Interviewer: The target is Prophage PssSM-03, from Gammaproteobacteria: MSTVFDMDLFLTGVLTGSHTTRQRHLRQAKAIQTAIAERWQRDNPWTWQRKHLSWFLNHHLNQHTQSTRYYYLLTMQLLTRRLGKSWQFNL

The starting antibody Fv, numbered sequentially along each chain, is: VH: EVQLVESGAEVKKPGSSVKVSCKASGGTFRRYAYSWVRQAPGQGLEWMGRITPRLGIIRYAQKFQGRVTITADESTSTAYMELSSLRSEDTAVYYCARSDSNGSYYALAYWGQGTTVTVSS VL: QSALTQPASVSGSLGQSVTISCTGTSSNDIDWDDVSWYQQHPGKAPNLMIYDDKRPSGVSNRFSGSKSGNTASLTISGLQAEDEADYYCSSIDSSLRTVFGGGTKLTVL

This is the structural model for those sequences.
Amino acid sequence: MSTVFDMDLFLTGVLTGSHTTRQRHLRQAKAIQTAIAERWQRDNPWTWQRKHLSWFLNHHLNQHTQSTRYYYLLTMQLLTRRLGKSWQFNL
Amino acid sequence: EVQLVESGAEVKKPGSSVKVSCKASGGTFRRYAYSWVRQAPGQGLEWMGRITPRLGIIRYAQKFQGRVTITADESTSTAYMELSSLRSEDTAVYYCARSDSNGSYYALAYWGQGTTVTVSS
Amino acid sequence: QSALTQPASVSGSLGQSVTISCTGTSSNDIDWDDVSWYQQHPGKAPNLMIYDDKRPSGVSNRFSGSKSGNTASLTISGLQAEDEADYYCSSIDSSLRTVFGGGTKLTVL
Repeated sequence: MSTVFDMDLFLTGVLTGSHTTRQRHLRQAKAIQTAIAERWQRDNPWTWQRKHLSWFLNHHLNQHTQSTRYYYLLTMQLLTRRLGKSWQFNL
Repeated sequence: EVQLVESGAEVKKPGSSVKVSCKASGGTFRRYAYSWVRQAPGQGLEWMGRITPRLGIIRYAQKFQGRVTITADESTSTAYMELSSLRSEDTAVYYCARSDSNGSYYALAYWGQGTTVTVSS
Repeated sequence: QSALTQPASVSGSLGQSVTISCTGTSSNDIDWDDVSWYQQHPGKAPNLMIYDDKRPSGVSNRFSGSKSGNTASLTISGLQAEDEADYYCSSIDSSLRTVFGGGTKLTVL
């Protein structure tokens, strides 16, 4: 099986908080990774653009509750920080 | 030299199942998504589902959920579509289609020749 | 019932231009940044003509795609007899399922 980009390793330096919070961020980052890989064939976050994350929040999750979308936004902010980007997203 | 070669035409009775194969060449099999699209006589194109082997993801059209099973065998570079509980309205040409590595992932750049499935009593 | 609506038929004269529309019936569920167009001659498999606003290698520059709001358009300029075919638009919904329009028969007069 071709390996998917290692999201655990990618986020090692930026995951903080309780065990439960870190696990949620990692689970959500992997969900974002899977959706972008399916939509754009880009499983490596270093190849992502702002539009990929914006699409995830606003189109891919458009049928989800505001609460669910908010928690994904927190994980997207973590990803953006890890990428060294200043991207902003609105619910 | 991308090629998608489908299995031969089939005649089936109502209530039975059909399994169509799609052997792919030209590139590394798992790098692409493989869709199944059918077309009844005189009708338009109808997407049935897609498999993305590298990600282990299968998506089905809601209309076919529960009747269609899409699989892939990486060792033989072959995608499969099985449709169960066949009815006369399932009479159609069944195409497999593949994405391109450099284009839109959902754009169906390459198509098989089509497999005619006829459902009659 | 398709979420993408196309006219059943359009016609144009040799050398003229024609535009085929593809309109969404659910504005928030279609990814208008990933619309593709297919040409199908009778008895043949469909052929990808446009993905987003780009042409695959080997497709004539007489074919172009555009979008505005909840509508995508295929424009064929300099109509030739071989352009007579069925044309389908396609995109994805928010659940990453593919949707095809109902198809448009183009007649070249």

Designer: The structures and the effects on binding are all computational predictions, not experimental measurements.

Interviewer: What happens in the first round, with heavy-chain Y105Q?

Designer: The modelled interaction is about as strong as before, so the starting design stays. In CDR-H3, Y105 rests against target E38 and Q41. Glutamine keeps both contacts and adds hydrogen bonds to target Q41 and the R39 backbone. However, neighbouring heavy-chain Y106 loses its bonds to the target backbone, so gains and losses may cancel.

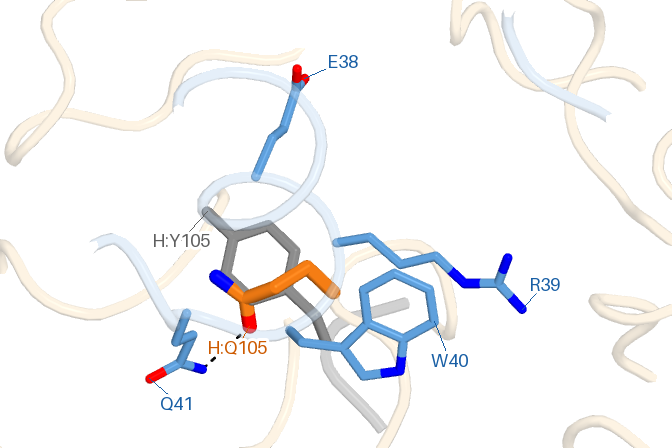
Heavy-chain Y105Q, with the old side chain gray, the new one orange, and target E38, R39, W40 and Q41 blue. These views use one predicted model apiece and draw its polar contacts as dashes; the text counts only contacts that most of the models share.

Interviewer: What about heavy-chain I57V?

Designer: The modelled interaction gets much stronger, making this the best design so far. Isoleucine at this CDR-H2 position touches target T34 and E38, while valine, one carbon smaller, touches only E38. Elsewhere, heavy-chain R30 and G103 gain hydrogen bonds to target S2 and Q41 respectively, and light-chain L96 meets target R39. The smaller side chain may let the surrounding loops settle more closely.

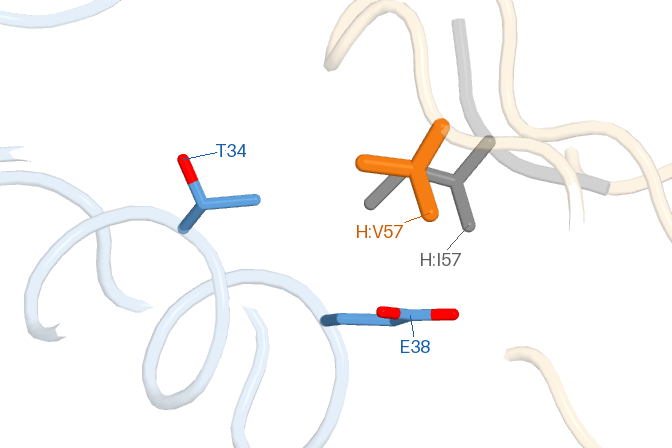
Heavy-chain I57V beside target T34 and E38.

Interviewer: With that valine carried forward, how does heavy-chain D100P fare?

Designer: It is predicted to be harmless, but offers no advantage and is not kept. This CDR-H3 aspartate has no stable target contact, and proline only grazes target Q41. Other contacts come and go, which suggests a rearrangement with little net effect.

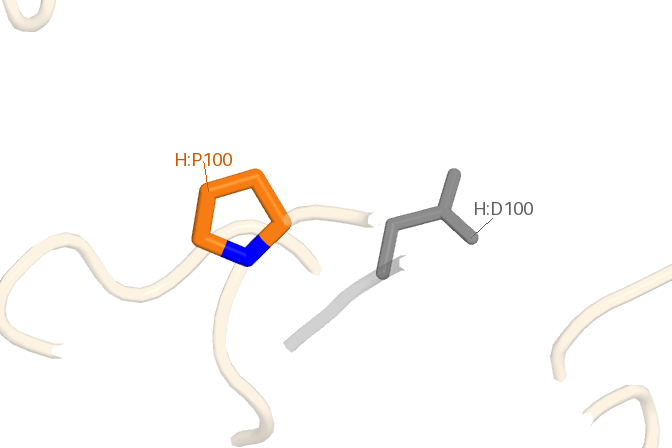
Heavy-chain D100P, with no target residue near enough to be drawn.

Interviewer: What does heavy-chain L55E do?

Designer: It is predicted to be very harmful, so leucine stays. L55, in CDR-H2, lies against target A37 and E38. Glutamate reaches the same residues, although heavy-chain R54 no longer rests against target S2. The likely problem is putting a polar group where a hydrocarbon fits, perhaps made worse by a negative charge next to target E38.

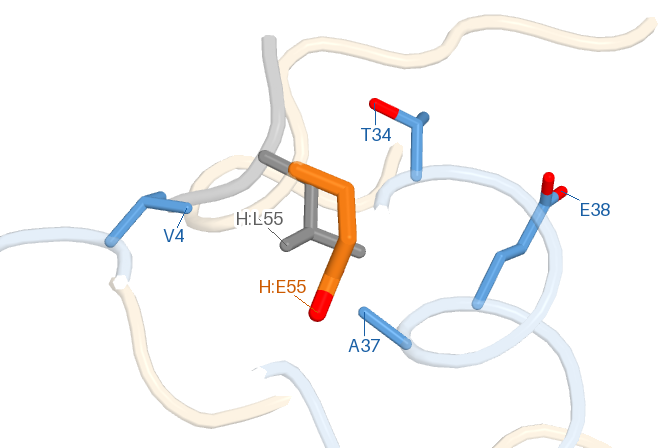
Heavy-chain L55E with target V4, T34, A37 and E38.

Interviewer: And heavy-chain R59H, in the same loop?

Designer: The modelled interaction weakens, and the mutation is dropped. Arginine lies along target E38 and forms a salt bridge with it, whereas histidine offers only a hydrogen bond. Being shorter and mostly neutral, it probably cannot replace that charge pairing, even with some new contacts from CDR-H3.

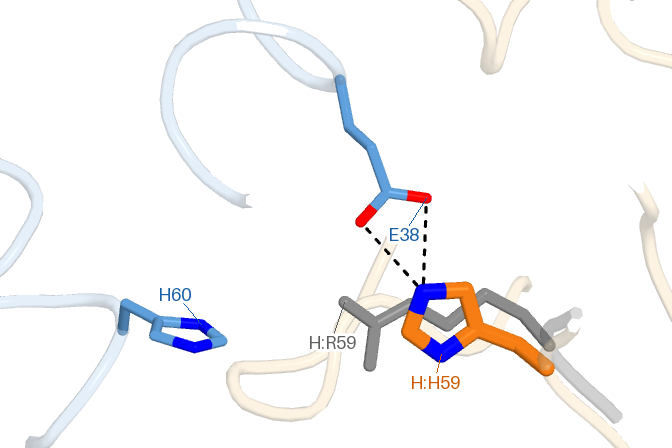
Heavy-chain R59H near target E38 and H60.

Interviewer: How does heavy-chain V57R compare with the best design so far?

Designer: Predicted binding is far weaker, so valine remains. Valine sits against target E38, but the arginine variant cannot be placed reliably on the target, leaving no new contacts to interpret. Since valine also outperforms isoleucine, I infer that this position has little room to spare.

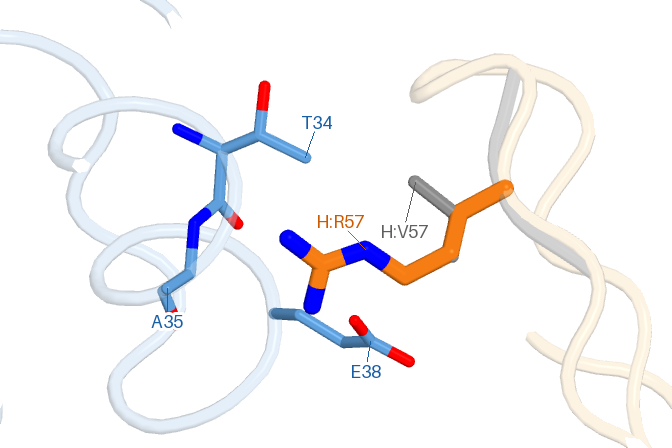
Heavy-chain V57R laid onto the earlier design's pose, with target T34, A35 and E38.

Interviewer: What comes of heavy-chain L55N?

Designer: The modelled interaction becomes much weaker, and asparagine is not adopted. How this variant sits on the target is uncertain. Asparagine is close to leucine in size but polar, so it may be a poor substitute for the hydrophobic contact with target A37 and E38.

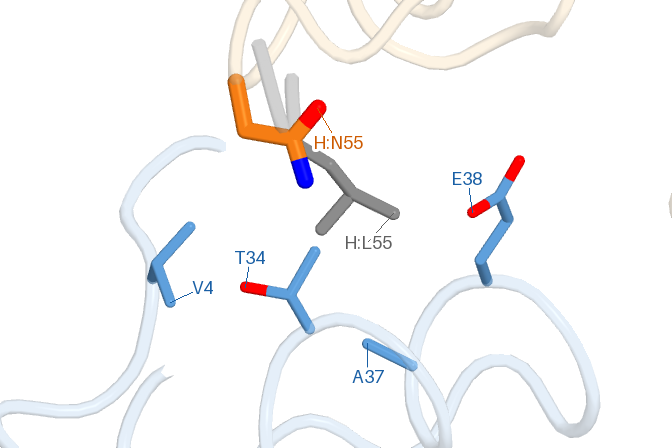
Heavy-chain L55N superimposed on the earlier design's pose, with target V4, T34, A37 and E38.

Interviewer: The next round is light-chain D31A. What is the result?

Designer: It is predicted to be helpful and joins the best design so far. D31, in CDR-L1, forms a salt bridge with target R39, which alanine hardly reaches. Light-chain D33 now makes a salt bridge there instead. The target arginine thus keeps an acidic partner, possibly a better placed one, while the loop carries less crowded negative charge.

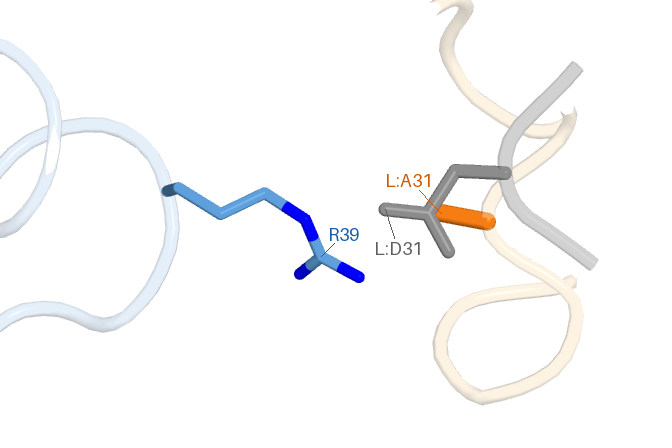
Light-chain D31A beside target R39.

Interviewer: Building on that, what does heavy-chain R54Q do?

Designer: It weakens the modelled interaction, so arginine is retained. From CDR-H2, R54 touches target S2, hydrogen-bonds to the T3 backbone and forms a salt bridge with D43. Glutamine merely brushes target S2, T3 and V4. It seems to take arginine's reach and charge to hold the target's N-terminus and D43 at once.

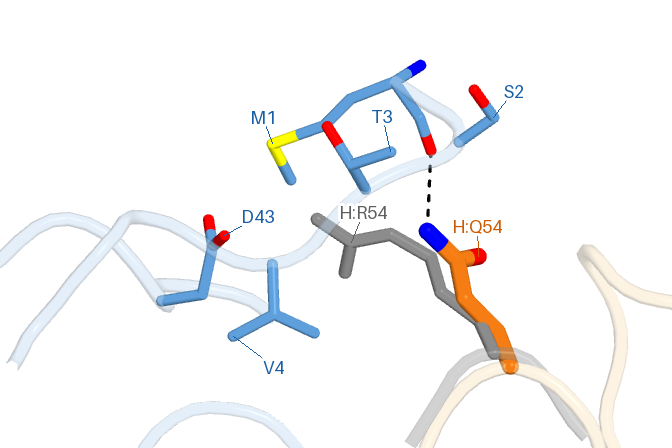
Heavy-chain R54Q with target M1, S2, T3, V4 and D43.

Interviewer: How about heavy-chain R50G?

Designer: This mutation is predicted to be very harmful and is left out. R50, also in CDR-H2, forms a salt bridge with target E38, while glycine makes no lasting target contact. Losing the charge pair probably accounts for much of the drop, and glycine may also loosen the loop.

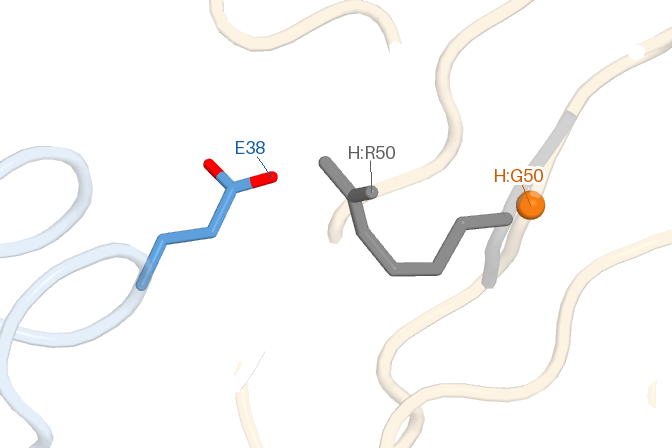
Heavy-chain R50G beside target E38.

Interviewer: Where does heavy-chain L55F land?

Designer: Far below the best design so far, with a much weaker modelled interaction. Leucine contacts target A37 and E38, whereas phenylalanine keeps A37 but trades E38 for Q41 and D43. The binder shifts, separating heavy-chain R54 from target S2 and heavy-chain Y105 from target E38. The ring appears too bulky, suggesting that shape matters here as well as hydrophobicity.

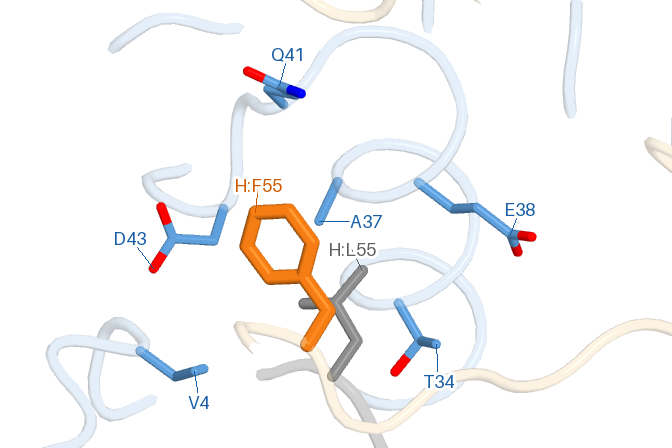
Heavy-chain L55F among target residues including A37, E38, Q41 and D43.

Interviewer: And heavy-chain L55Q?

Designer: Predicted binding falls sharply, so leucine stays in place against target A37 and E38. The glutamine variant has no dependable binding geometry, so its contacts cannot explain the loss. Taken with glutamate, asparagine and phenylalanine, it points to a need for a medium-sized aliphatic side chain.

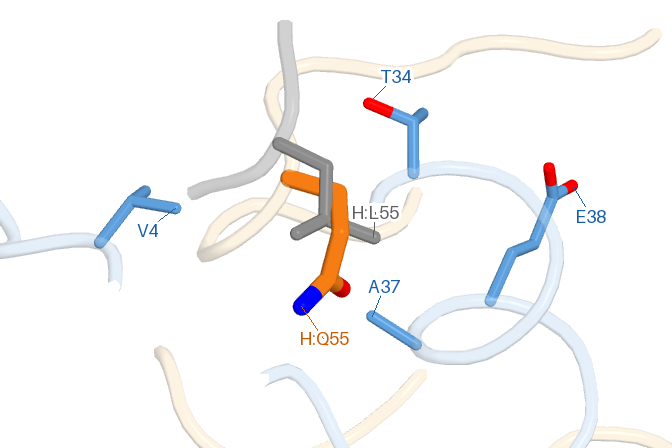
Heavy-chain L55Q overlaid on the earlier design's pose, with target V4, T34, A37 and E38.

Interviewer: What happens with light-chain D34A?

Designer: The modelled interaction gets stronger, and this becomes the best design so far. D34, in CDR-L1, has a salt bridge to target R39, while alanine has no consistent target contact, so the contacts do not explain the gain. One possibility is that, with light-chain D33 already paired to that arginine, stripping water from a second carboxylate costs more than it returns.

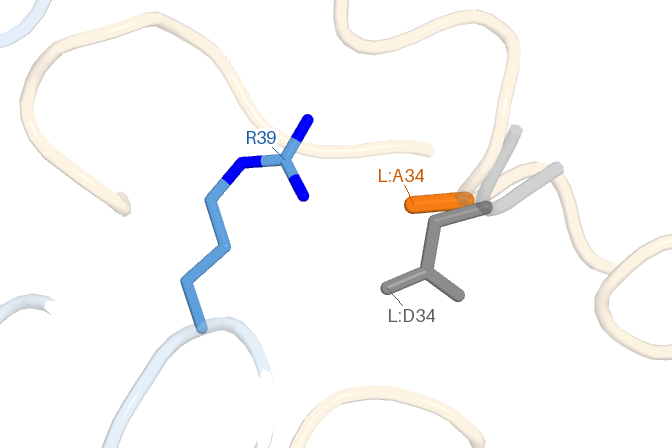
Light-chain D34A near target R39.

Interviewer: With both alanines in place, what does light-chain D29T change?

Designer: Predicted binding stays about level, and aspartate is kept. This CDR-L1 residue hydrogen-bonds to target H59 and N62 and leans on that histidine. Threonine gives up these contacts, and heavy-chain Y106 stops resting against target R39. Why this costs so little is unclear, though water may readily replace the polar bonds.

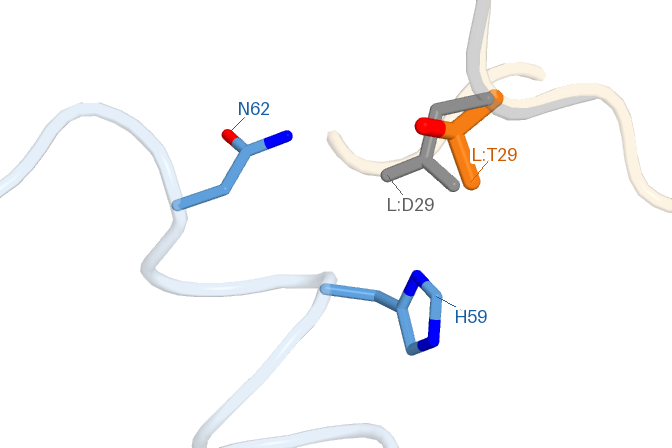
Light-chain D29T with target H59 and N62.

Interviewer: How does the round with light-chain D33E turn out?

Designer: The mutation is predicted to be harmless, with no clear benefit, so it is not carried forward. Both aspartate and glutamate form the salt bridge from CDR-L1 to target R39. With the charge preserved, the extra length seems to matter little.

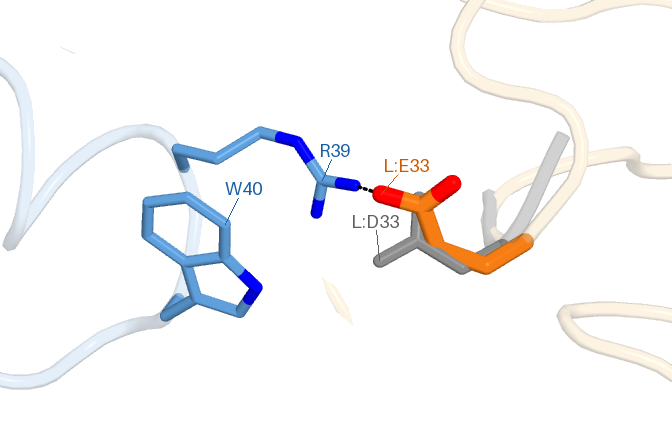
Light-chain D33E beside target R39 and W40.

Interviewer: What is the effect of light-chain L96Q?

Designer: It is predicted to be harmful, so leucine remains. From CDR-L3, L96 nestles among target E38, R39, W55 and H60, and glutamine retains only E38. Heavy-chain L55 and Y106 and light-chain D29 also lose contacts, despite gains elsewhere in CDR-H3. A polar amide probably suits this partly aromatic patch less well than leucine does.

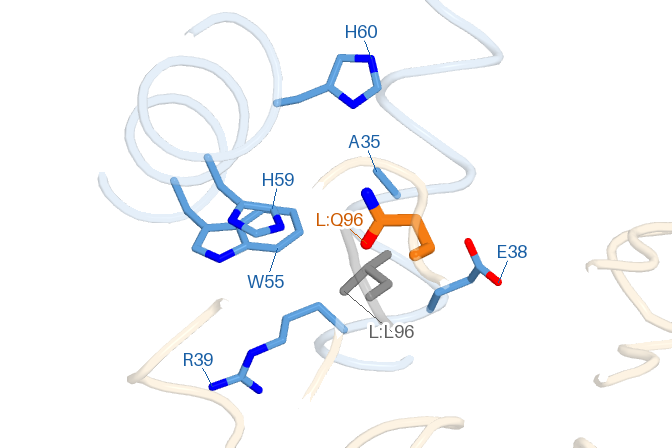
Light-chain L96Q among target residues including E38, R39, W55 and H60.

Interviewer: Which design is best overall?

Designer: The one combining heavy-chain I57V with light-chain D31A+D34A. Its modelled interaction is far stronger than the starting design's, and its interface is predicted with confidence. Its sequence is: VH: EVQLVESGAEVKKPGSSVKVSCKASGGTFRRYAYSWVRQAPGQGLEWMGRITPRLGVIRYAQKFQGRVTITADESTSTAYMELSSLRSEDTAVYYCARSDSNGSYYALAYWGQGTTVTVSS VL: QSALTQPASVSGSLGQSVTISCTGTSSNDIAWDAVSWYQQHPGKAPNLMIYDDKRPSGVSNRFSGSKSGNTASLTISGLQAEDEADYYCSSIDSSLRTVFGGGTKLTVL

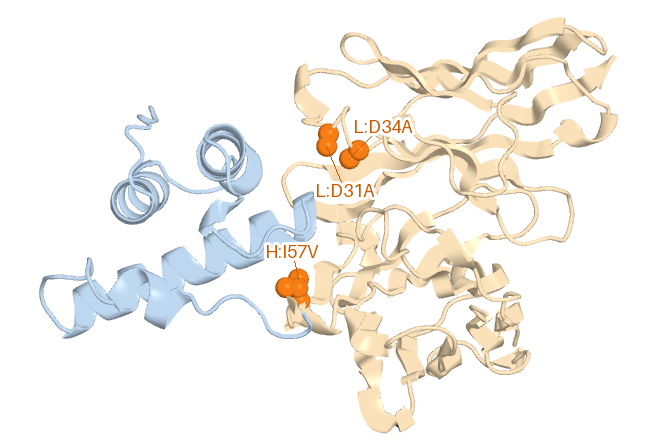
The whole final complex, with the target pale blue, the binder pale orange and the side chains that differ from the start as orange spheres.

Interviewer: What does this target want from a binder?

Designer: The predictions favor an interface centred on the target's helical residues E38 and R39. Heavy-chain R50 and R59 supply positive charge for E38. For R39, one acid at light-chain 33, either aspartate or glutamate, appears sufficient, with alanine preferred over aspartate at light-chain 31 and 34. Heavy-chain R54 adds a long, positive side chain linking the target's N-terminus and D43.

Around these charges, they favor well-fitted aliphatic residues: leucine at heavy-chain 55, the smaller valine at heavy-chain 57, and leucine at light-chain 96 against target W55 and H60. Heavy-chain 100 and 105 and light-chain 29 each tolerate the one substitution tried. The predictions argue against removing those three arginines, enlarging heavy-chain 57, making either leucine polar, or putting an aromatic ring at heavy-chain 55.